Tuning an antibody against a bacterial acyltransferase

The target is an acyltransferase from bacteria of the order Eubacteriales, and the sequence used here may cover just one of its domains.

Target sequence: MIINGGKIIPYRNTILDLDPSAKITLNGKLTLNSNKLKKSKAEMRLRLGKDSSLNVNANFSFFYQCDISVFDGGTLSLGSGYANYGTQIRCAKSITIGNKVAIANNVVIMDSDFHSIVYSDGSHSIKEAPVFIGDKVWIGREAIILKGVTIGEGAIIAAHSVVTKDVPPHCVVAGNPARIVKEGVRWIP

The binder is an antibody Fv, made of a heavy and a light variable domain. It starts as: VH: QVQLVQSGAEVKKPGSSVKVSCKASGGTFKRAIYSWVRQAPGQGLEWMGGINLVKETTNYAQKFQGRVTITADESTSTAYMELSSLRSEDTAVYYCARSDLFTYGFEFWGQGTLVTVSS VL: DIVMTQSPDSLAVSLGERATINCKSSQSLSGGGTLYIKLAWYQQKPGQPPKLLIYWASNRASGVPDRFSGSGSGTDFTLTISSLQAEDVAVYYCQQSYNYPWTFGQGTKVEIK

The two are predicted to dock like this:
């Protein structure tokens, strides 16, 4: 663990499953399982697999019931912002979240299909591809971000959208699969 | 402001290799695509290949496939291009150029590196 | 490979007059839409690296004067200099980033008549 002025603040009922070989770099404050009602027994899980990496570059908060898994060899890098309750991150390769990112509840972000597809011509799918979420991105509740997606600065992902392709800066995407519905936007926290 | 500074001019013999460096400063190194574009004397611009540090992919023009290797070193914020099996027609100015993922336009260019291949 | 063909190869224009450069791609760069078209224009003066003028077919890069404009979609693109200035004497290139390998046009030399 490398500490450069940062820290991890696990709230009650946080479950940590950290492989001894996992690397954690703390340049900011990482808050886990926050924002629950006083009597809540809600838990959150943070799992770091073998040779995985977690980079906390600024202050980031995971609210209660989030489920964060960085599988063997995966790298999760966090800027600043928050993820609201029930959000899942499944990182097998590389997921990067920028600064001032707002992630609503029950969002799913994954950089892997976790299995390969073999096509009729004998070729194989690319199972993993890096996910990058730019600065000031707003991800609406219950959205799904799939492998290989890059989301540009200031983009807005509408609630319940399934994002299968890159999202340009300062636009709104919606639907399954998500399509651009507005351009030239900014949002206010 | 992003600045790209390339290594100095080189004189090479046919059959040898050259490795040109491109040091980036003033921006986020990994949020970019670094391409190599060459220009033979009196000729136009020719894209050789590039490394996309966001997607973690590398692509080459077919003409250079097997002779060119493009790499990057995050710790030094430096991109590299190595061209092997040099011929006299490889005499050119070699530029590195940086683009963003969504615009793809080469907004930032190095000063160029003259590579002269002669016997 | 997408071939980018510019016309004309050279162009002489009187100071203050309009210069028009055409660029044609061997296949559509629009991908079914007209937004974020991966077509750029560059200016190159002797002894200098190229300078980005236009990206997404019609968007001016930072610091580029208003007299430069880009238009077009599909396979046909145009760079327009509305009022040619002495400092605009250069070679101009179009470039696609729609498919690998990325390719440039052959260049158009612009001179003062």
């Amino acid at each position: 663990m490398i500490i450069n002025g940062g820290k991890i603040i696990p709230y009650r009922n946080t479950i940590l499953d950290l492989d001894p070989s996992a690397k954690i770099t703390l340049n900011g404050k990482l808050t886990l399982n926050s924002n629950k009602l006083k009597k809540s027994k809600a838990e959150m899980r943070l799992r770091l697999g073998k040779d995985s990496s977690l980079n906390v570059n600024a202050n980031f908060s995971f609210f209660y019931q989030c489920d964060i898994s960085v599988f063997d060899g995966g790298t999760l890098s966090l800027g600043s912002g928050y993820a609201n309750y029930g959000t899942q991150i499944r990182c097998a390769k590389s997921i990067t979240i920028g600064n001032k990112v707002a992630i609503a509840n029950n969002v799913v972000i994954m950089d892997s299909d976790f299995h390969s597809i073999v096509y009729s011509d004998g070729s194989h799918s690319i199972k993993e591809a890096p996910v990058f979420i730019g600065d000031k991105v707003w991800i609406g509740r219950e959205a799904i971000i799939l492998k290989g997606v890059t989301i540009g600065e200031g983009a807005i992902i509408a609630a319940h959208s399934v994002v299968t392709k890159d999202v340009p800066p300062h636009c709104v995407v919606a639907g399954n699969p998500a399509r651009i519905v507005k351009e030239g936007v900014r949002w206010i926290p | 402001q992003v600045q790209l500074v390339q290594s100095g001019a080189e004189v090479k013999k046919p059959g040898s290799s050259v490795k040109v460096s491109c040091k980036a400063s003033g921006g986020t190194f990994k949020r970019a695509i670094y391409s190599w574009v060459r220009q033979a004397p009196g000729q136009g611009l020719e894209w050789m290949g590039g490394i996309n540090l966001v997607k973690e992919t590398t692509n080459y023009a077919q003409k250079f496939q097997g002779r060119v290797t493009i790499t990057a070193d995050e710790s030094t914020s430096t991109a590299y291009m190595e061209l092997s099996s040099l011929r006299s027609e490889d005499t050119a100015v070699y530029y590195c150029a940086r683009s963003d993922l969504f615009t793809y336009g080469f907004e930032f260019w190095g000063q160029g590196t003259l590579v002269t291949v002669s016997s | 490979d997408i071939v980018m063909t510019q016309s004309p190869d050279s162009l002489a224009v009187s100071l203050g007059e309009r210069a028009t450069i055409n660029c044609k791609s061997s296949q559509s760069l629009s991908g079914g839409g007209t937004l974020y078209i991966k077509l750029a224009w560059y200016q190159q003066k002797p002894g200098q690296p190229p300078k980005l003028l236009i990206y997404w077919a019609s968007n001016r890069a930072s610091g580029v004067p208003d007299r430069f404009s880009g238009s077009g979609s599909g396979t046909d693109f145009t760079l327009t200099i509305s009022s040619l200035q002495a400092e605009d004497v250069a070679v101009y290139y179009c470039q696609q980033s729609y498919n690998y390998p990325w390719t440039f046009g052959q260049g158009t030399k612009v001179e003062i008549k």

The site on the target is mostly loops, with a few strand residues. It offers nonpolar surface at P130, F132, I180 and a patch formed by T150 to G152 and V167 to P169. Among these lie the charged side chains of K93, D135, D166 and E183.

Antibody residues are labelled heavy or light, and unlabelled residues belong to the target. Numbering runs sequentially along each chain and follows no antibody scheme. Each variant is compared with the best design so far, called the parent. All structures and outcomes here are computed, with nothing measured.

What does heavy E56V do in CDR-H2?

Prediction: The variant comes out far behind the parent. The glutamate forms a salt bridge with K93 and rests against P130, while valine makes no lasting contact. It is uncharged and probably too short to reach this part of the site.

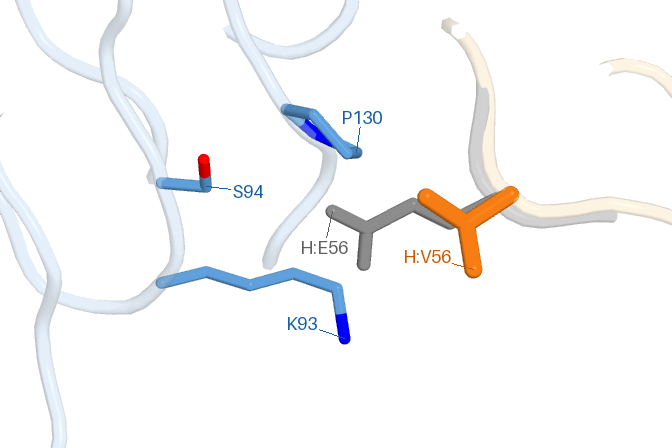
Heavy E56V near K93, S94 and P130, with the old side chain in gray, the new one in orange and target residues in blue. Dashes in these pictures mark polar contacts in a single prediction; the text goes by what most predictions agree on, which may be fewer bonds.

What about heavy T28D, in CDR-H1?

Prediction: It finishes about level and is not kept. Neither threonine nor aspartate holds a contact with the target, which may be why the added negative charge matters so little.

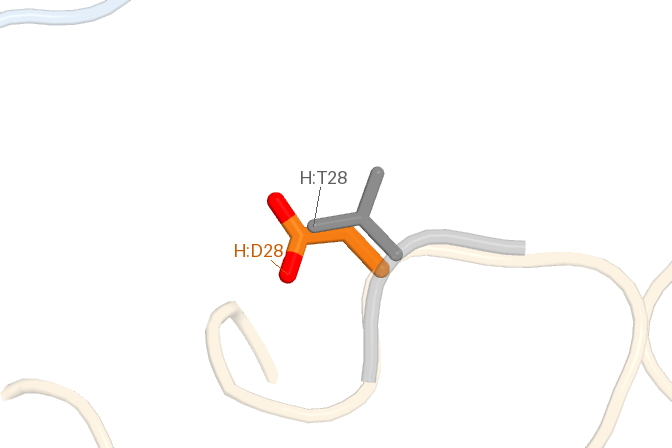
Heavy T28D, with no target residue near enough to draw.

How does heavy F102Q fare in CDR-H3?

Prediction: This one falls behind. The phenylalanine lies across T150, I151, G152, V167, P168 and P169. Glutamine keeps only P169 from that patch and also leans on E153, making a hydrogen bond to it. The antibody shifts too: the light T34 backbone hydrogen bonds to E183, light W56 meets P169, and light Y36 trades P168 for P169. These new contacts apparently cannot make up for the surface the ring covers.

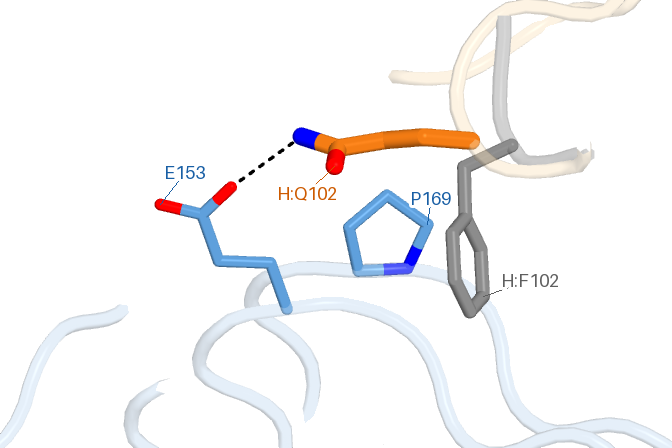
Heavy F102Q with E153 and P169, the parent overlaid on the variant's pose.

What happens with an aromatic ring in CDR-H2, through heavy E56F?

Prediction: It lands far behind, and the antibody can no longer be placed reliably on the target. Phenylalanine could in principle stack against P130, but it cannot replace the salt bridge to K93. Since a small and a large nonpolar residue both fare badly here, the negative charge looks like the important feature.

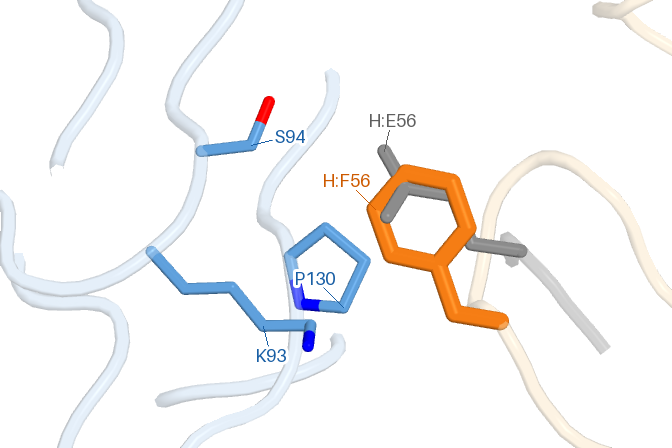
Heavy E56F beside K93, S94 and P130.

How does heavy F102L, which keeps the position nonpolar, compare?

Prediction: The variant trails by a wide margin, with no trustworthy model of the complex. Leucine lacks the broad, flat face that phenylalanine lays between T150 and P169. It does even worse than polar glutamine, which suggests that hydrophobicity alone does not satisfy this patch and that shape matters.

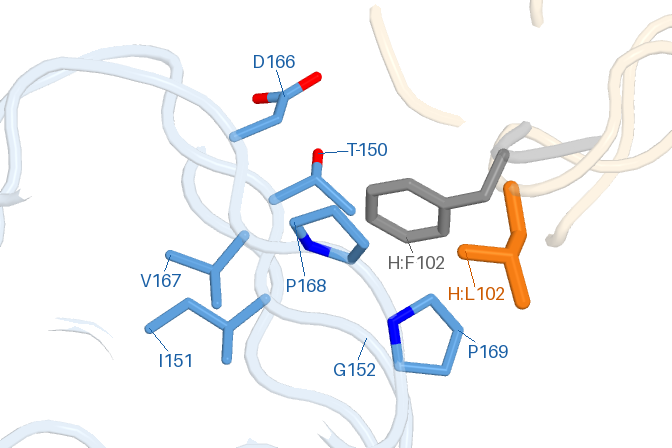
Heavy F102L overlaid on the parent's pose, with T150 to G152 and D166 to P169.

What comes of combining heavy R31E, heavy L101I and light L35T?

Prediction: Together they come out far behind, and the binding arrangement is uncertain. In the parent, heavy R31 in CDR-H1 lies against F132 and forms a salt bridge with D135, heavy L101 touches T150, and light L35 touches E183. A glutamate facing D135 would be expected to repel it, though the effects of the three changes cannot be separated.

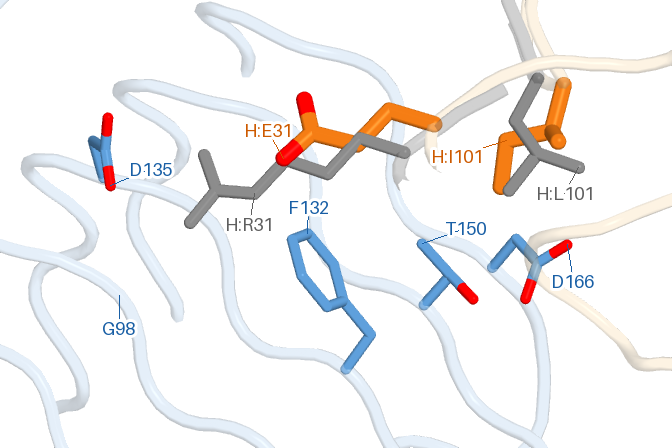
Heavy R31E and heavy L101I with F132, D135, T150 and D166.

And heavy T28D together with light L35S and light Y100H?

Prediction: This variant comes out ahead and becomes the parent, carrying all three changes forward. In CDR-L1, light L35 only rests against E183, whereas serine hydrogen bonds to it. A hydroxyl is a more natural partner for a carboxylate than a hydrocarbon is, so this is a plausible source of the gain. The other two positions have no stable contact before or after, and heavy T28D is neutral alone. Still, neither light chain change is tested by itself, so the credit belongs to the set.

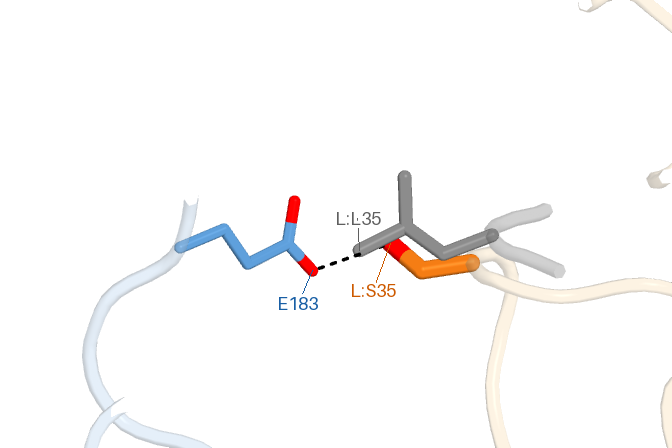
Light L35S next to E183.

What does the neighbouring change light T34S do?

Prediction: It runs roughly even with the parent, which stays in place. Neither residue engages the target consistently, so the lost methyl group seems to matter little.

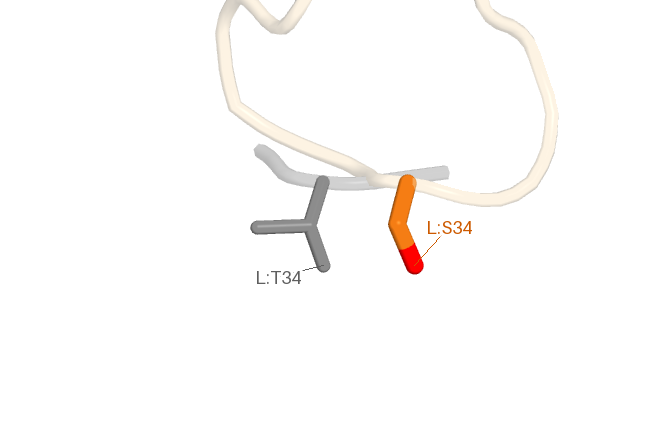
Light T34S, with no target residue within drawing range.

How does heavy K55Q play out in CDR-H2?

Prediction: It drops far behind, leaving no dependable placement for the antibody. The lysine hydrogen bonds to T150 and the backbone of G148, and forms a salt bridge with D166. Glutamine can donate hydrogen bonds, but it is shorter and neutral, so it probably cannot serve this whole cluster.

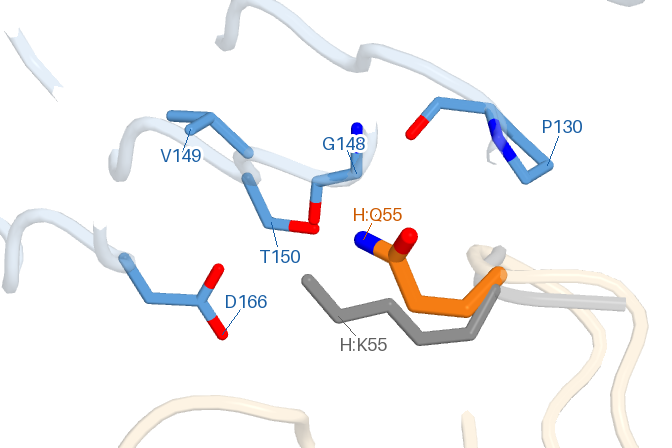
Heavy K55Q overlaid on the parent's pose, near G148, V149, T150 and D166.

What if heavy R31N, heavy V54L and light Y36K arrive together?

Prediction: The result is far behind, and the modelled complex is too uncertain to read. In the parent, heavy R31 and heavy V54 both lean on F132, while light Y36 lies against P168 and E183. Asparagine gives up the charge that pairs with D135, leucine adds bulk by F132, and lysine removes a ring from beside the proline. Any of these could contribute.

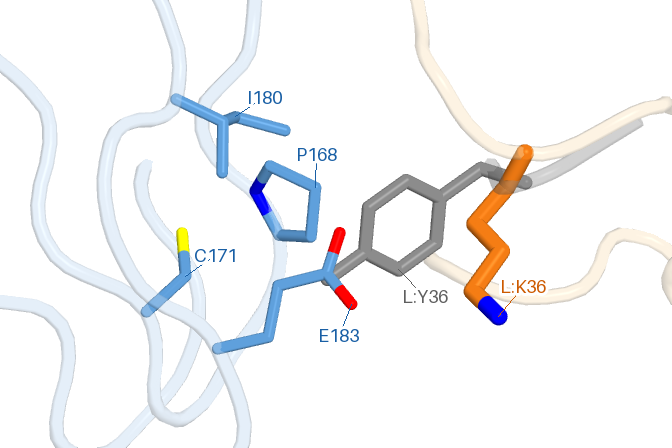
Light Y36K overlaid on the parent's pose, with P168, C171, I180 and E183.

What about heavy R31K, which keeps the positive charge?

Prediction: Lysine comes out behind. It still rests on F132, but the salt bridge to D135 is gone, and heavy F102 loses touch with I151. Charge alone seems insufficient: arginine's longer reach and flat guanidinium group may be what lets it meet F132 and D135 at once.

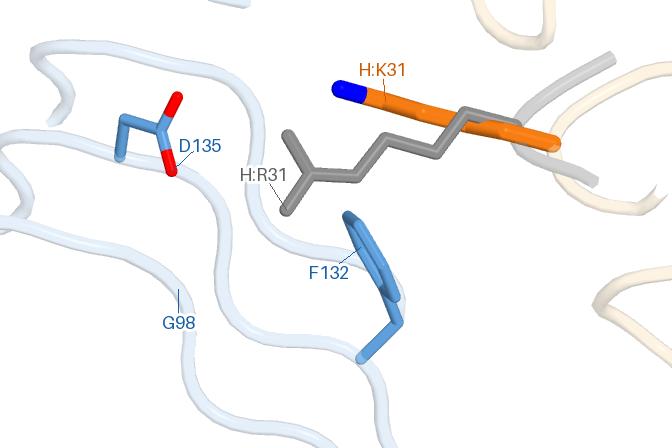
Heavy R31K with G98, F132 and D135.

How does a ring do at the same position, with heavy R31Y?

Prediction: It ends up far behind, without a convincing bound arrangement. Tyrosine might seem a good neighbour for F132, but it has no positive charge to offer D135. This fits the idea that arginine suits the spot by serving both residues.

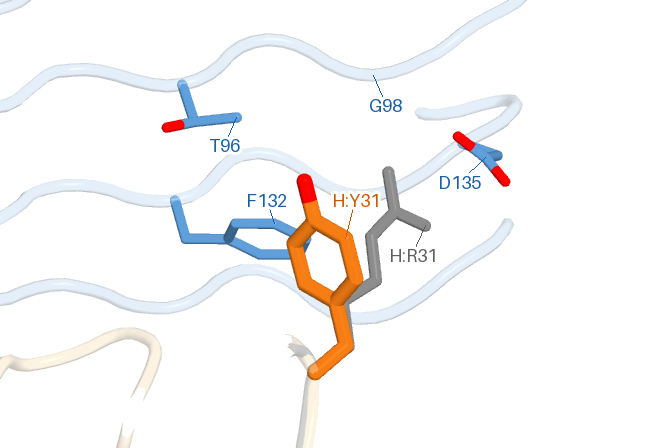
Heavy R31Y overlaid on the parent's pose, near T96, G98, F132 and D135.

Where do heavy K55R, heavy E56R and light Y36F take the design?

Prediction: They put it far behind, and the new contacts cannot be assigned with confidence. Heavy E56R brings a positive charge to where glutamate pairs with K93, a likely source of repulsion. Heavy K55R puts a larger group by G148, T150 and D166, and light Y36F takes the hydroxyl off the ring beside P168 and E183. Whether those two milder changes would be tolerated alone is unknown.

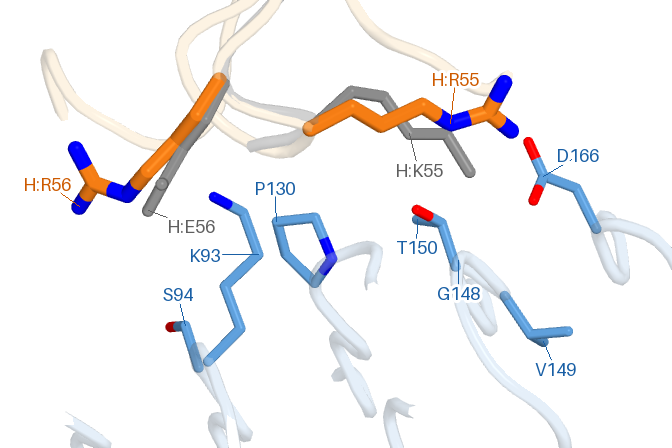
Heavy K55R and heavy E56R overlaid on the parent's pose, with K93, P130, G148, T150 and D166.

What is the effect of heavy V54A, light S35N and light Y36L?

Prediction: The variant comes out far behind. The alanine loses valine's contact with F132 and only grazes P130. The asparagine brushes E183 without the serine's hydrogen bond, and the leucine sits against I180 instead of P168 and E183. Elsewhere, heavy R31 loses its salt bridge to D135 and heavy F102 loses I151, so the interface appears to loosen beyond the changed positions.

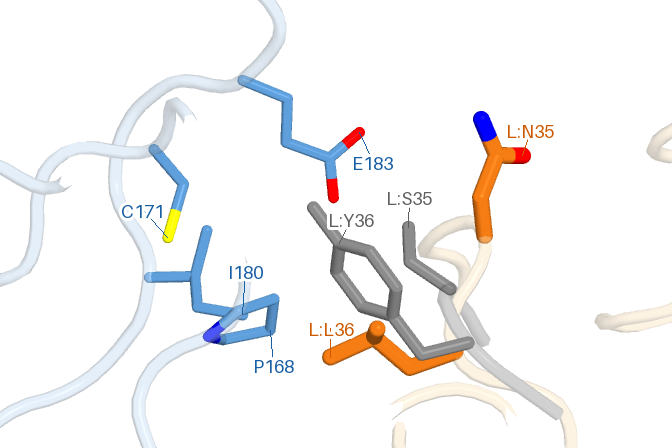
Light Y36L and light S35N with P168, C171, I180 and E183.

What does heavy Y104K do in CDR-H3?

Prediction: It comes out ahead and becomes the new parent. Neither tyrosine nor lysine makes a lasting target contact, but nearby heavy L101 regains a contact with T150 that is also seen in the starting design. The change may adjust how the loop sits, or its charge may suit a site with several acidic residues. The contacts do not settle the reason.

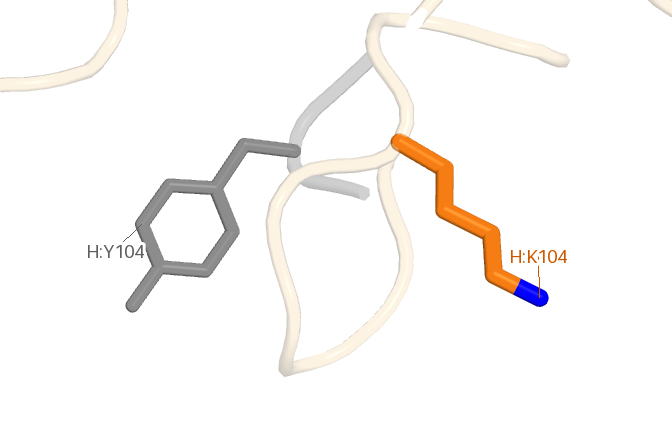
Heavy Y104K, the parent overlaid on the variant's pose, with no target residue close enough to show.

How do heavy R31I, heavy K55T and heavy L101M fare as a group?

Prediction: They fall far behind, with no reliable fit to the target. Isoleucine and threonine cannot form the parent's salt bridges to D135 and D166, and earlier single changes show that both positions are sensitive. That could account for the result, so little can be said about methionine replacing the leucine against F132 and T150.

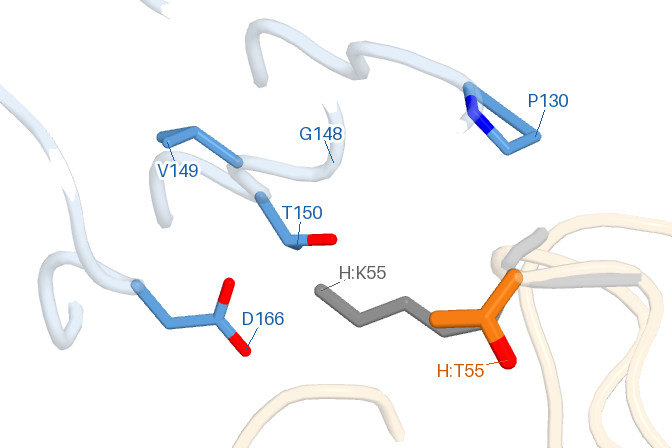
Heavy K55T overlaid on the parent's pose, near G148, V149, T150 and D166.

What about heavy V54W, heavy F102I and light Y36N?

Prediction: This combination finishes far behind, and where the antibody sits is unclear. Tryptophan may crowd F132, where valine fits. The other changes remove the ring covering the patch around G152 and V167 and the ring lying against P168, I180 and E183. Losing heavy F102 is costly in the single variants, but its share here is unknown.

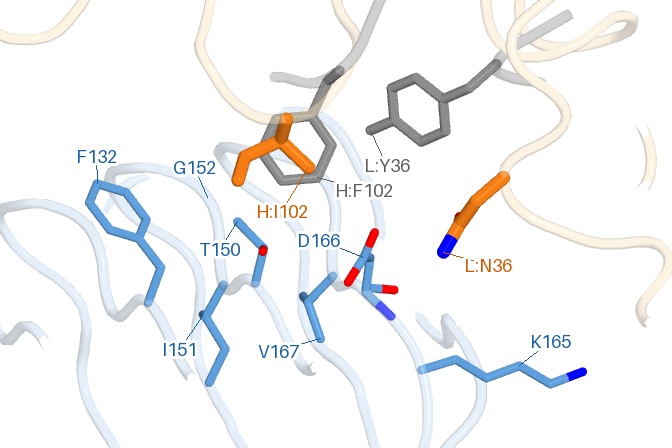
Heavy F102I and light Y36N, with F132, T150 to G152 and K165 to V167.

The best design overall carries heavy T28D, heavy Y104K, light L35S and light Y100H. It comes out ahead of the starting antibody in the prediction, and its interface is modelled with confidence.

Its sequence: VH: QVQLVQSGAEVKKPGSSVKVSCKASGGDFKRAIYSWVRQAPGQGLEWMGGINLVKETTNYAQKFQGRVTITADESTSTAYMELSSLRSEDTAVYYCARSDLFTKGFEFWGQGTLVTVSS VL: DIVMTQSPDSLAVSLGERATINCKSSQSLSGGGTSYIKLAWYQQKPGQPPKLLIYWASNRASGVPDRFSGSGSGTDFTLTISSLQAEDVAVYYCQQSYNHPWTFGQGTKVEIK

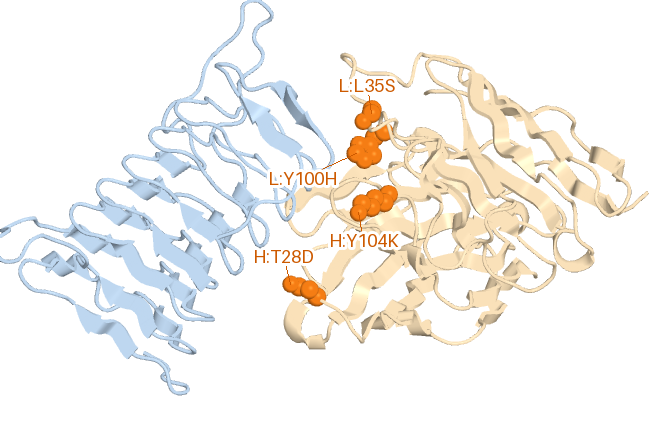
The whole final complex, with the target in pale blue, the antibody in pale orange and the side chains that differ from the start as orange spheres.

Against this target, the predictions favor charged side chains matched in both sign and reach: heavy R31 for D135 and F132, heavy K55 for D166, T150 and the G148 backbone, and heavy E56 for K93. They also favor the flat ring of heavy F102 on the patch by P168 and P169. Heavy V54 and heavy L101 add nonpolar packing around F132, and light Y36 covers P168 and I180, though these three are only ever changed in combination.

The predicted gains lie outside that core, in a lysine at heavy position 104 and in a set of changes that gives E183 a small hydrogen bond donor at light position 35. The predictions argue against neutralizing or reversing the paired charges, shortening heavy R31 even to lysine, and replacing heavy F102 with an aliphatic or amide side chain.